Client: How does a nanobody grip a site where exposed strands and a tryptophan sit between an acidic helix and an arginine-bearing loop? The target is a DUF2188 domain-containing protein from Nonomuraea.

Target sequence: MGHHHTPCTPRPARQLFEITALDAAGEQWHTIGWGVDRAEAETVAQDCVTRPVSPYRAARVRHDGRLIAEHHRRAR

Starting nanobody: EVQLVESGGGLVQPGRSLTLSCAASGFIFSLEIMGWYRQAPGKQRELVAAIFRDITDIADSVKGRFTISRDNAKNSIYLQMNSLRPEDTALYYCAADERAIRKFYWGQGTQVTVSS

Predicted structure:
Amino acid sequence: MGHHHTPCTPRPARQLFEITALDAAGEQWHTIGWGVDRAEAETVAQDCVTRPVSPYRAARVRHDGRLIAEHHRRAR
Amino acid sequence: EVQLVESGGGLVQPGRSLTLSCAASGFIFSLEIMGWYRQAPGKQRELVAAIFRDITDIADSVKGRFTISRDNAKNSIYLQMNSLRPEDTALYYCAADERAIRKFYWGQGTQVTVSS
Repeated sequence: MGHHHTPCTPRPARQLFEITALDAAGEQWHTIGWGVDRAEAETVAQDCVTRPVSPYRAARVRHDGRLIAEHHRRAR
Repeated sequence: EVQLVESGGGLVQPGRSLTLSCAASGFIFSLEIMGWYRQAPGKQRELVAAIFRDITDIADSVKGRFTISRDNAKNSIYLQMNSLRPEDTALYYCAADERAIRKFYWGQGTQVTVSS
């Protein structure tokens, strides 16, 4: 038995990433959603601080109680 | 319009168990992720557990004691809380993420009090 049949389509590991955001007033972080992989969660977090109209000045991605990434809206 | 209704909270002694339920209603076929959060007085709201299909995320502070489960036929999730401690005292919120439209829903909460 010298060969292997391995699925050729790697899938990103599915995990739950919490996305939290900080209102423009800047007092407390609120959960605004989840992602099922890091890339999805980071895209949502980045969009929160880059889209033209947003109530948020910062966004974070968290997983297993750890801060994975933090993004801030650019100062004007 | 999605509504989340929590139930099962109450006053229990340390070491006892409770099961929280959250039923989702409204137009909900695109809800994929649901979870439980809690907030004690003077503290920030924190994730307790979340579930997506067979994938769960459980906070370290409750691992081994709390379990999340989901019944898709009833559009409900459950939080089984075992070995309750006074520090588990909080208002427990159900949450849901309708990822397709990036809309996040909160319930009104159910109080859990663990006291002698």

Consultant: It has to cover nonpolar surface while satisfying nearby charges and backbone groups. The structures and binding effects here are computed, and none has been tested experimentally. Numbering is sequential along each chain, with no antibody scheme. Substitutions are always in the binder, and each candidate is compared with the parent sequence, the best design so far.

Client: In CDR2, F52 rests against target R14, L16 and V36, while R53 has no steady partner. Is F52D with R53K enhancing, neutral or detrimental for affinity?

Consultant: Neutral, by prediction, so the parent stays. D52 only grazes L16 and V36, and K53 remains free. Binder Y37 gains a hydrogen bond to target W34 and binder I55 reaches L16, perhaps offsetting the lost ring.

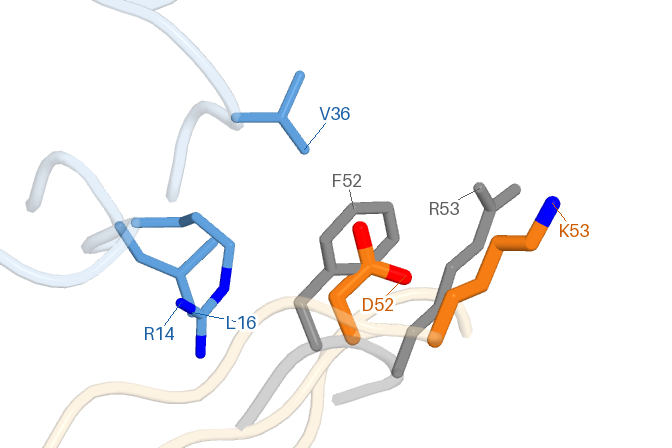
F52D and R53K, with old side chains gray, new ones orange, and target R14, L16 and V36 blue. Only one of the repeated predictions is pictured each time, with dashes for its possible hydrogen bonds; a bond that most other predictions lack is treated as absent in the text.

Client: Binder I55 touches target R14. In CDR3, R102 bonds to the target's W34 backbone, pairs with E40 and touches V44. Is I55K with R102I predicted to be the better binder?

Consultant: No, predicted worse, with no reliable placement. Isoleucine cannot replace arginine's polar bonds, and lysine may repel R14; either could be responsible.

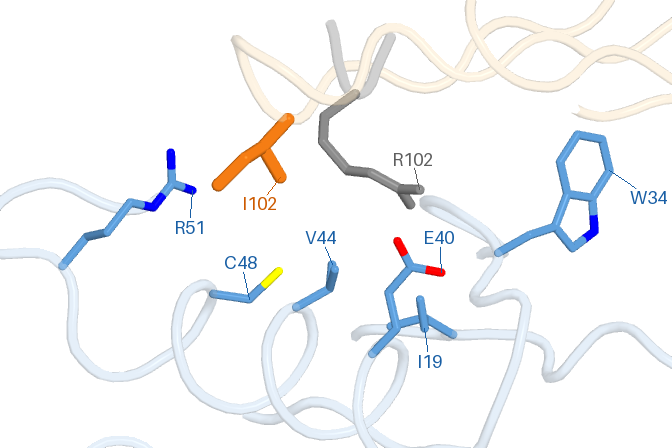
R102I with target W34, E40 and V44.

Client: Binder T56 grazes target L16, and binder D97 lies against target G33 and W34, bonding to the latter's backbone. Is T56N with D97P likely to make the binder stickier?

Consultant: No, likely far less sticky, and its position is uncertain. Proline cannot make that hydrogen bond and may distort CDR3, though T56N could contribute.

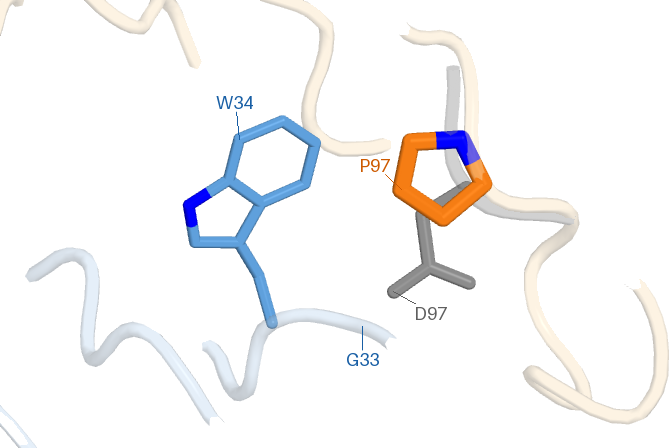
D97P laid onto the parent's pose, beside target G33 and W34.

Client: Binder I51 brushes target L16, while binder D57 contacts L16 near the like-charged target D64. Is binding worse or better with I51S and D57W?

Consultant: Far worse in the prediction, with no dependable pose. Serine may weaken the nanobody's core, or tryptophan may crowd the interface.

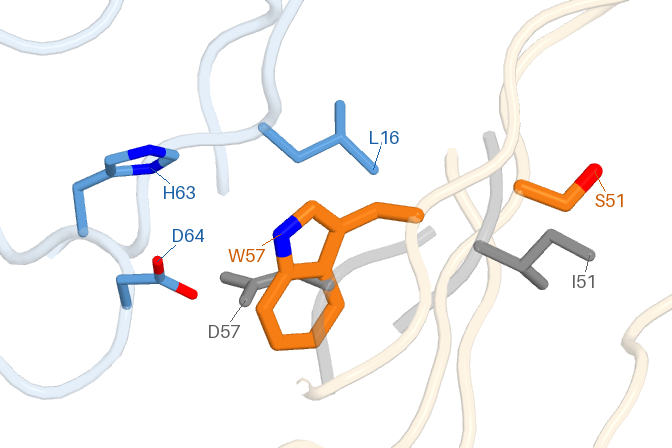
D57W and I51S with target L16, H63 and D64.

Client: Binder R99 touches target V36 and, like R102, forms a salt bridge with target E40. How would you classify R99W with R102M?

Consultant: Predicted to be strongly detrimental. No clear arrangement emerges, plausibly because both positive charges facing the acidic helix are gone.

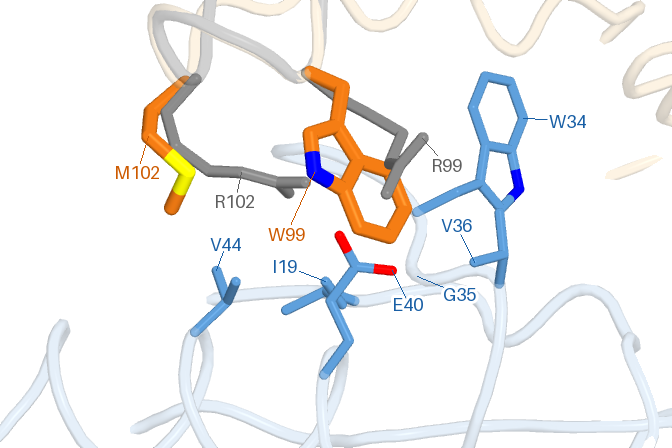
R99W and R102M laid onto the parent's pose, with target V36, E40 and V44.

Client: Binder F104 spans the target strand from T31 to W34. Is F104S predicted to bind better?

Consultant: No, predicted far worse, without a settled pose. This single substitution suggests that the strand needs broad nonpolar cover, which serine cannot supply.

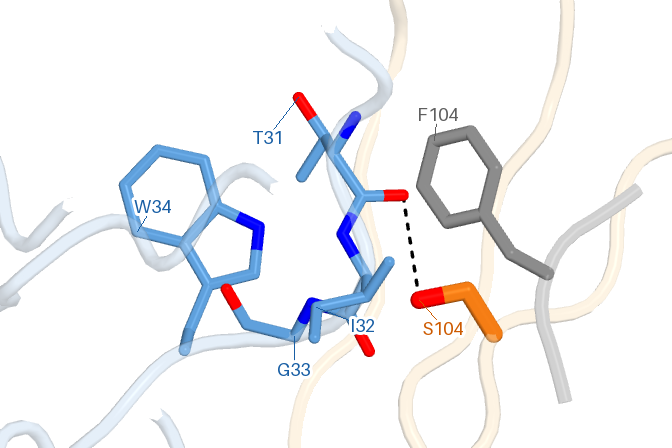
F104S with target T31, I32, G33 and W34.

Client: In CDR1, I33 contacts target L16 and W34, and binder M34 just brushes that tryptophan. Is I33P with M34W likely to be stickier?

Consultant: No, likely less sticky, and the new contacts are uncertain. Proline may disturb the backbone, or the bulky replacement for methionine may strain the fold.

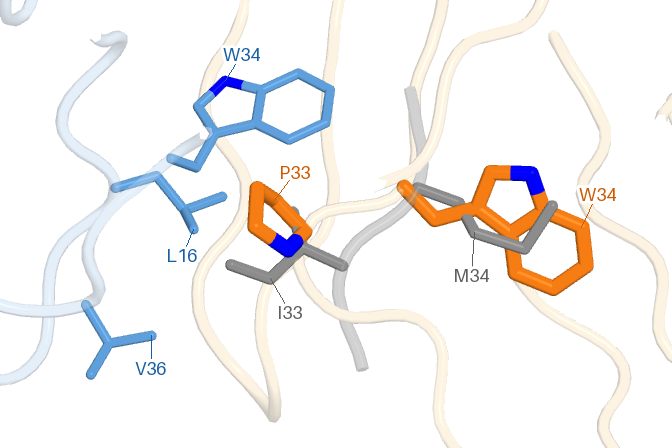
I33P and M34W laid onto the parent's pose, with target L16, W34 and V36.

Client: D97E lengthens the acid lying against target G33 and W34. Is binding worse or better?

Consultant: Neither; it is predicted about the same, so the starting sequence remains the parent. E97 keeps the packing and backbone bond. Binder D60 gains bonds to target D64 and R66, while R102 loses target V44 and F104 loses target I32, possibly an even trade.

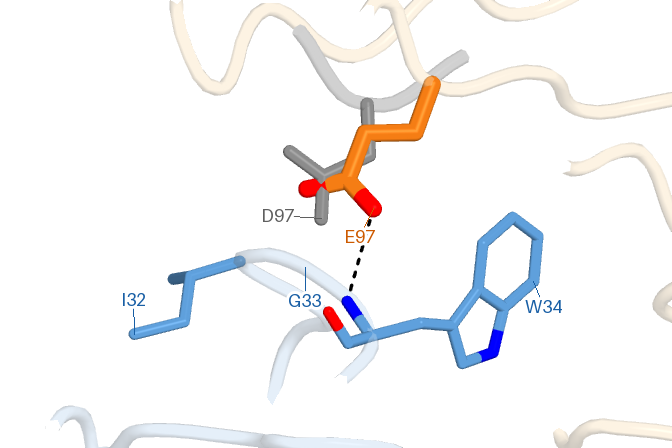
D97E with target I32, G33 and W34.

Client: Binder D57 sits on target L16, and binder R99 on target V36 and E40. Is D57L with R99Y enhancing, neutral or detrimental?

Consultant: Strongly detrimental, by prediction, with no trustworthy pose. Tyrosine gives up the E40 salt bridge, a plausible cost, but the effect of leucine cannot be separated from it.

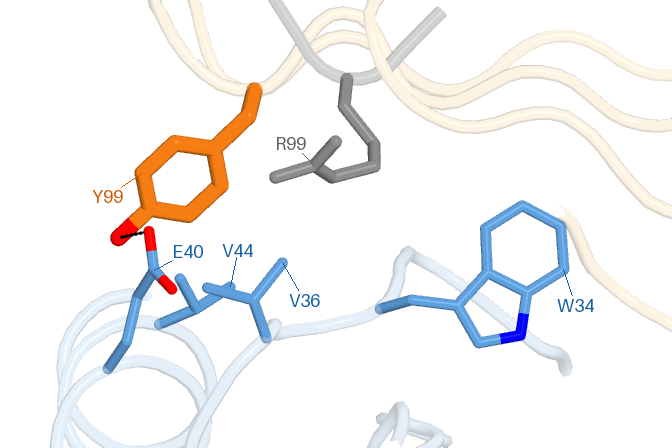
R99Y with target W34, V36, E40 and V44.

Client: Binder T56 only skims target L16. Is the T56E candidate predicted to be the better binder?

Consultant: Yes, predicted better, and it becomes the parent sequence. E56 has no steady target partner. Binder D57 is no longer near target D64, while binder L47 and I55 lose target E18 and R14, respectively. Reduced repulsion may help, but the contacts do not clearly explain the gain.

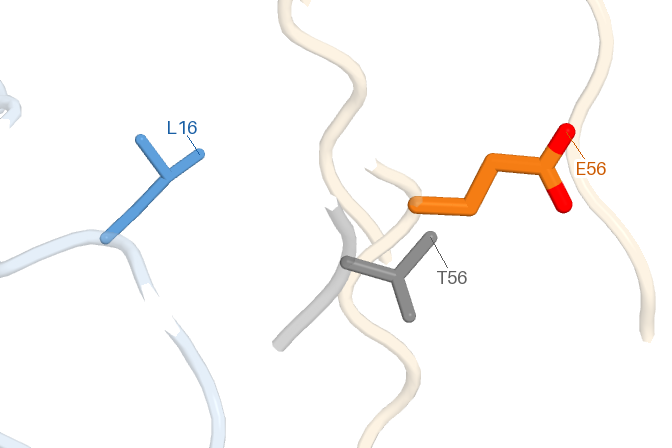
T56E with target L16.

Client: Binder I55 now rests on target Q15, and I33 on target L16 and W34. Is I33M with I55L likely to make the binder stickier?

Consultant: No, likely far less sticky, with no convincing placement. Both replacements stay hydrophobic, so shape may matter at one or both positions.

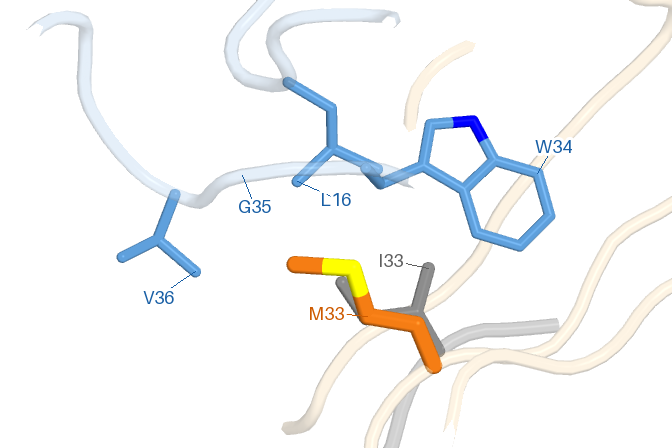
I33M with target L16, W34 and V36.

Client: I55A alone trims the side chain touching target Q15. Worse or better?

Consultant: Far worse, as modelled, and the pose is unresolved. This parent may depend on the packing that isoleucine provides there.

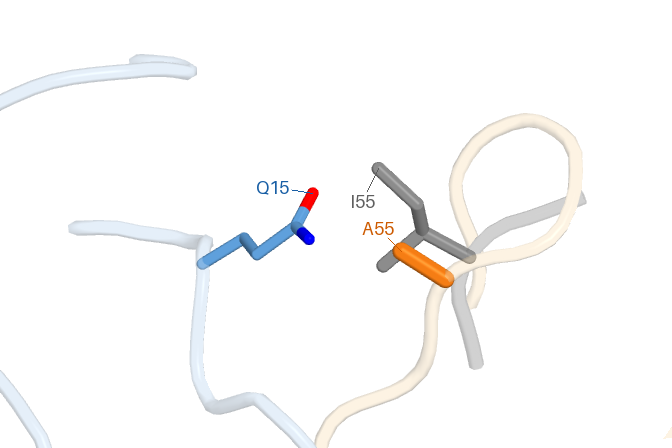
I55A with target Q15.

Client: Binder I33 contacts target L16 and W34, while D97 still bonds to the target's W34 backbone. How do you classify I33V with D97Y?

Consultant: Predicted to be enhancing, and both substitutions enter the parent sequence. V33 keeps only W34. Y97 loses the hydrogen bond but covers target I32, G33 and W34, and binder R102 gains a salt bridge to target D47. Wider strand coverage may explain it, though this pair alone cannot assign credit.

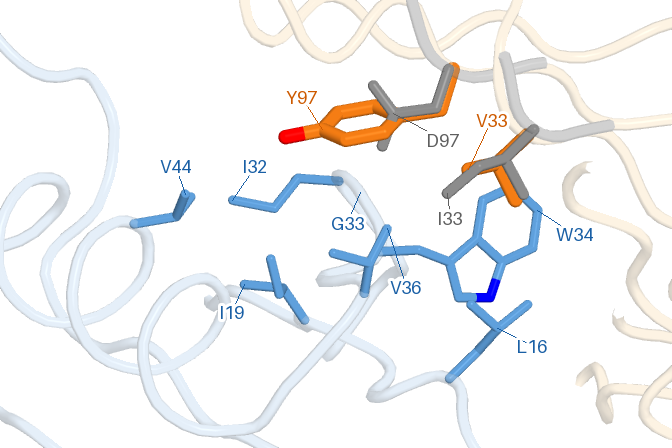
D97Y and I33V with target L16, I32, G33 and W34.

Client: Binder D57 now touches target R14 and L16 and bonds to the backbone of Q15 and L16. Is D57S predicted to bind better?

Consultant: No, predicted worse. S57 touches target L16 and W34 and bonds to D64, but loses both backbone bonds. New contacts from binder V33, Q44 and L47 apparently cannot replace that hold on the loop.

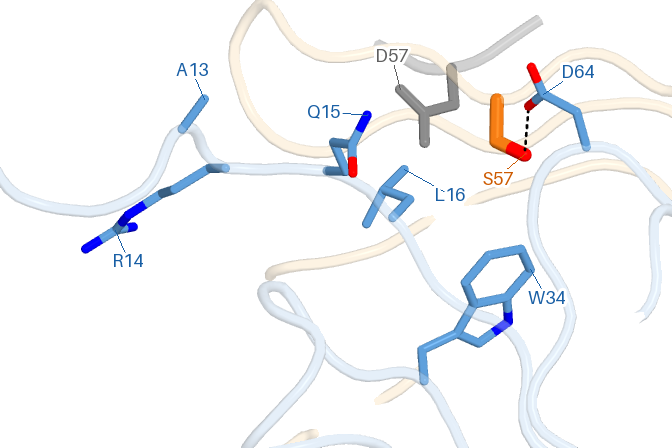
D57S with target R14, Q15, L16, W34 and D64.

Client: Binder Y97 lies across target I32, G33 and W34. Is Y97T likely to be stickier?

Consultant: No, likely far less sticky. T97 reaches only W34. It offers neither tyrosine's coverage nor the backbone bond made by aspartate and glutamate, which probably explains the loss.

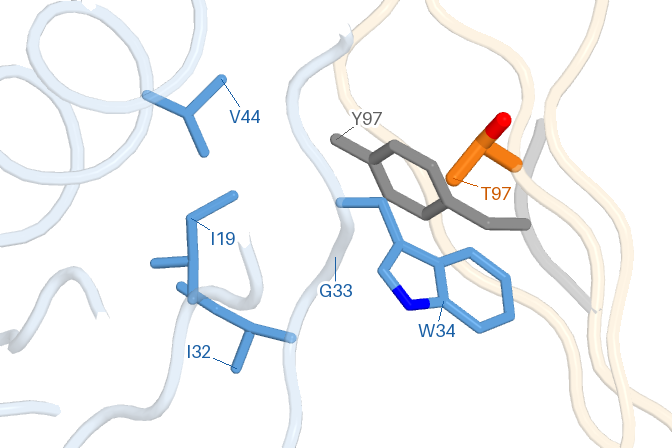
Y97T with target I32, G33 and W34.

Client: Binder V33 touches target W34, and I55 touches target Q15 and L16. Is binding worse or better with V33I and I55A?

Consultant: Better, by prediction, and both are kept. I33 regains L16 and A55 retains Q15, which binder D57 now also lies against. Binder Y37 loses its packing with target T31, and binder A50 with W34. Restored isoleucine may cover L16 as position 55 withdraws. This candidate differs from the earlier, poorly faring I55A candidate only by D97Y, so tyrosine appears to make alanine tolerable.

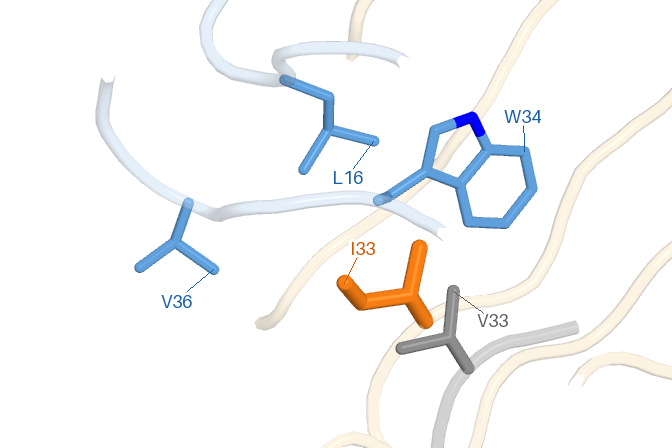
V33I with target L16, W34 and V36.

Client: Which design comes out best overall?

Consultant: That one, carrying I55A, T56E and D97Y. It is predicted to bind far better than the start, with a confidently modelled interface.

Final sequence: EVQLVESGGGLVQPGRSLTLSCAASGFIFSLEIMGWYRQAPGKQRELVAAIFRDAEDIADSVKGRFTISRDNAKNSIYLQMNSLRPEDTALYYCAAYERAIRKFYWGQGTQVTVSS

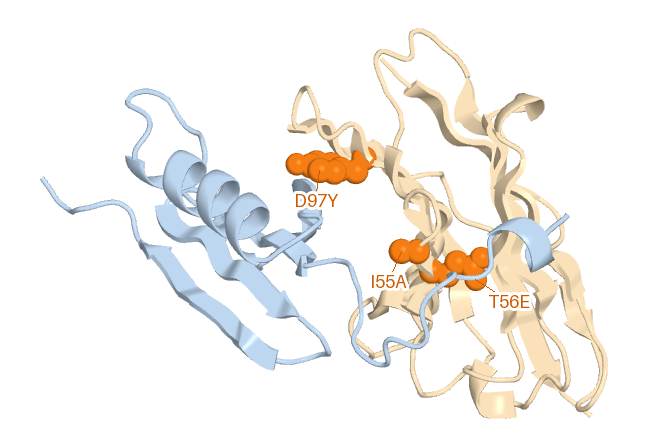
The final complex, with the target pale blue, the binder pale orange, and I55A, T56E and D97Y as orange spheres.

Client: What does this target want from a binder?

Consultant: The predictions favor aromatic cover over the target strand from T31 to W34, supplied by binder Y97 and F104. Beside them, binder I33 spans target L16 and W34, and framework Y37 hydrogen-bonds to target E18 and W34. They also favor aspartate at binder position 57 to hold the target's Q15 and L16 backbone, and glutamate at 56 for less obvious reasons. Binder R99 and R102 pair with target E40 and D47, although their replacements are only seen in double substitutions.

The predictions argue against small polar residues at binder positions 97 and 104, serine at 57 and, less certainly, prolines at the interface or loss of those arginines. F52 appears more forgiving, while alanine at 55 is favored only alongside Y97 and I33.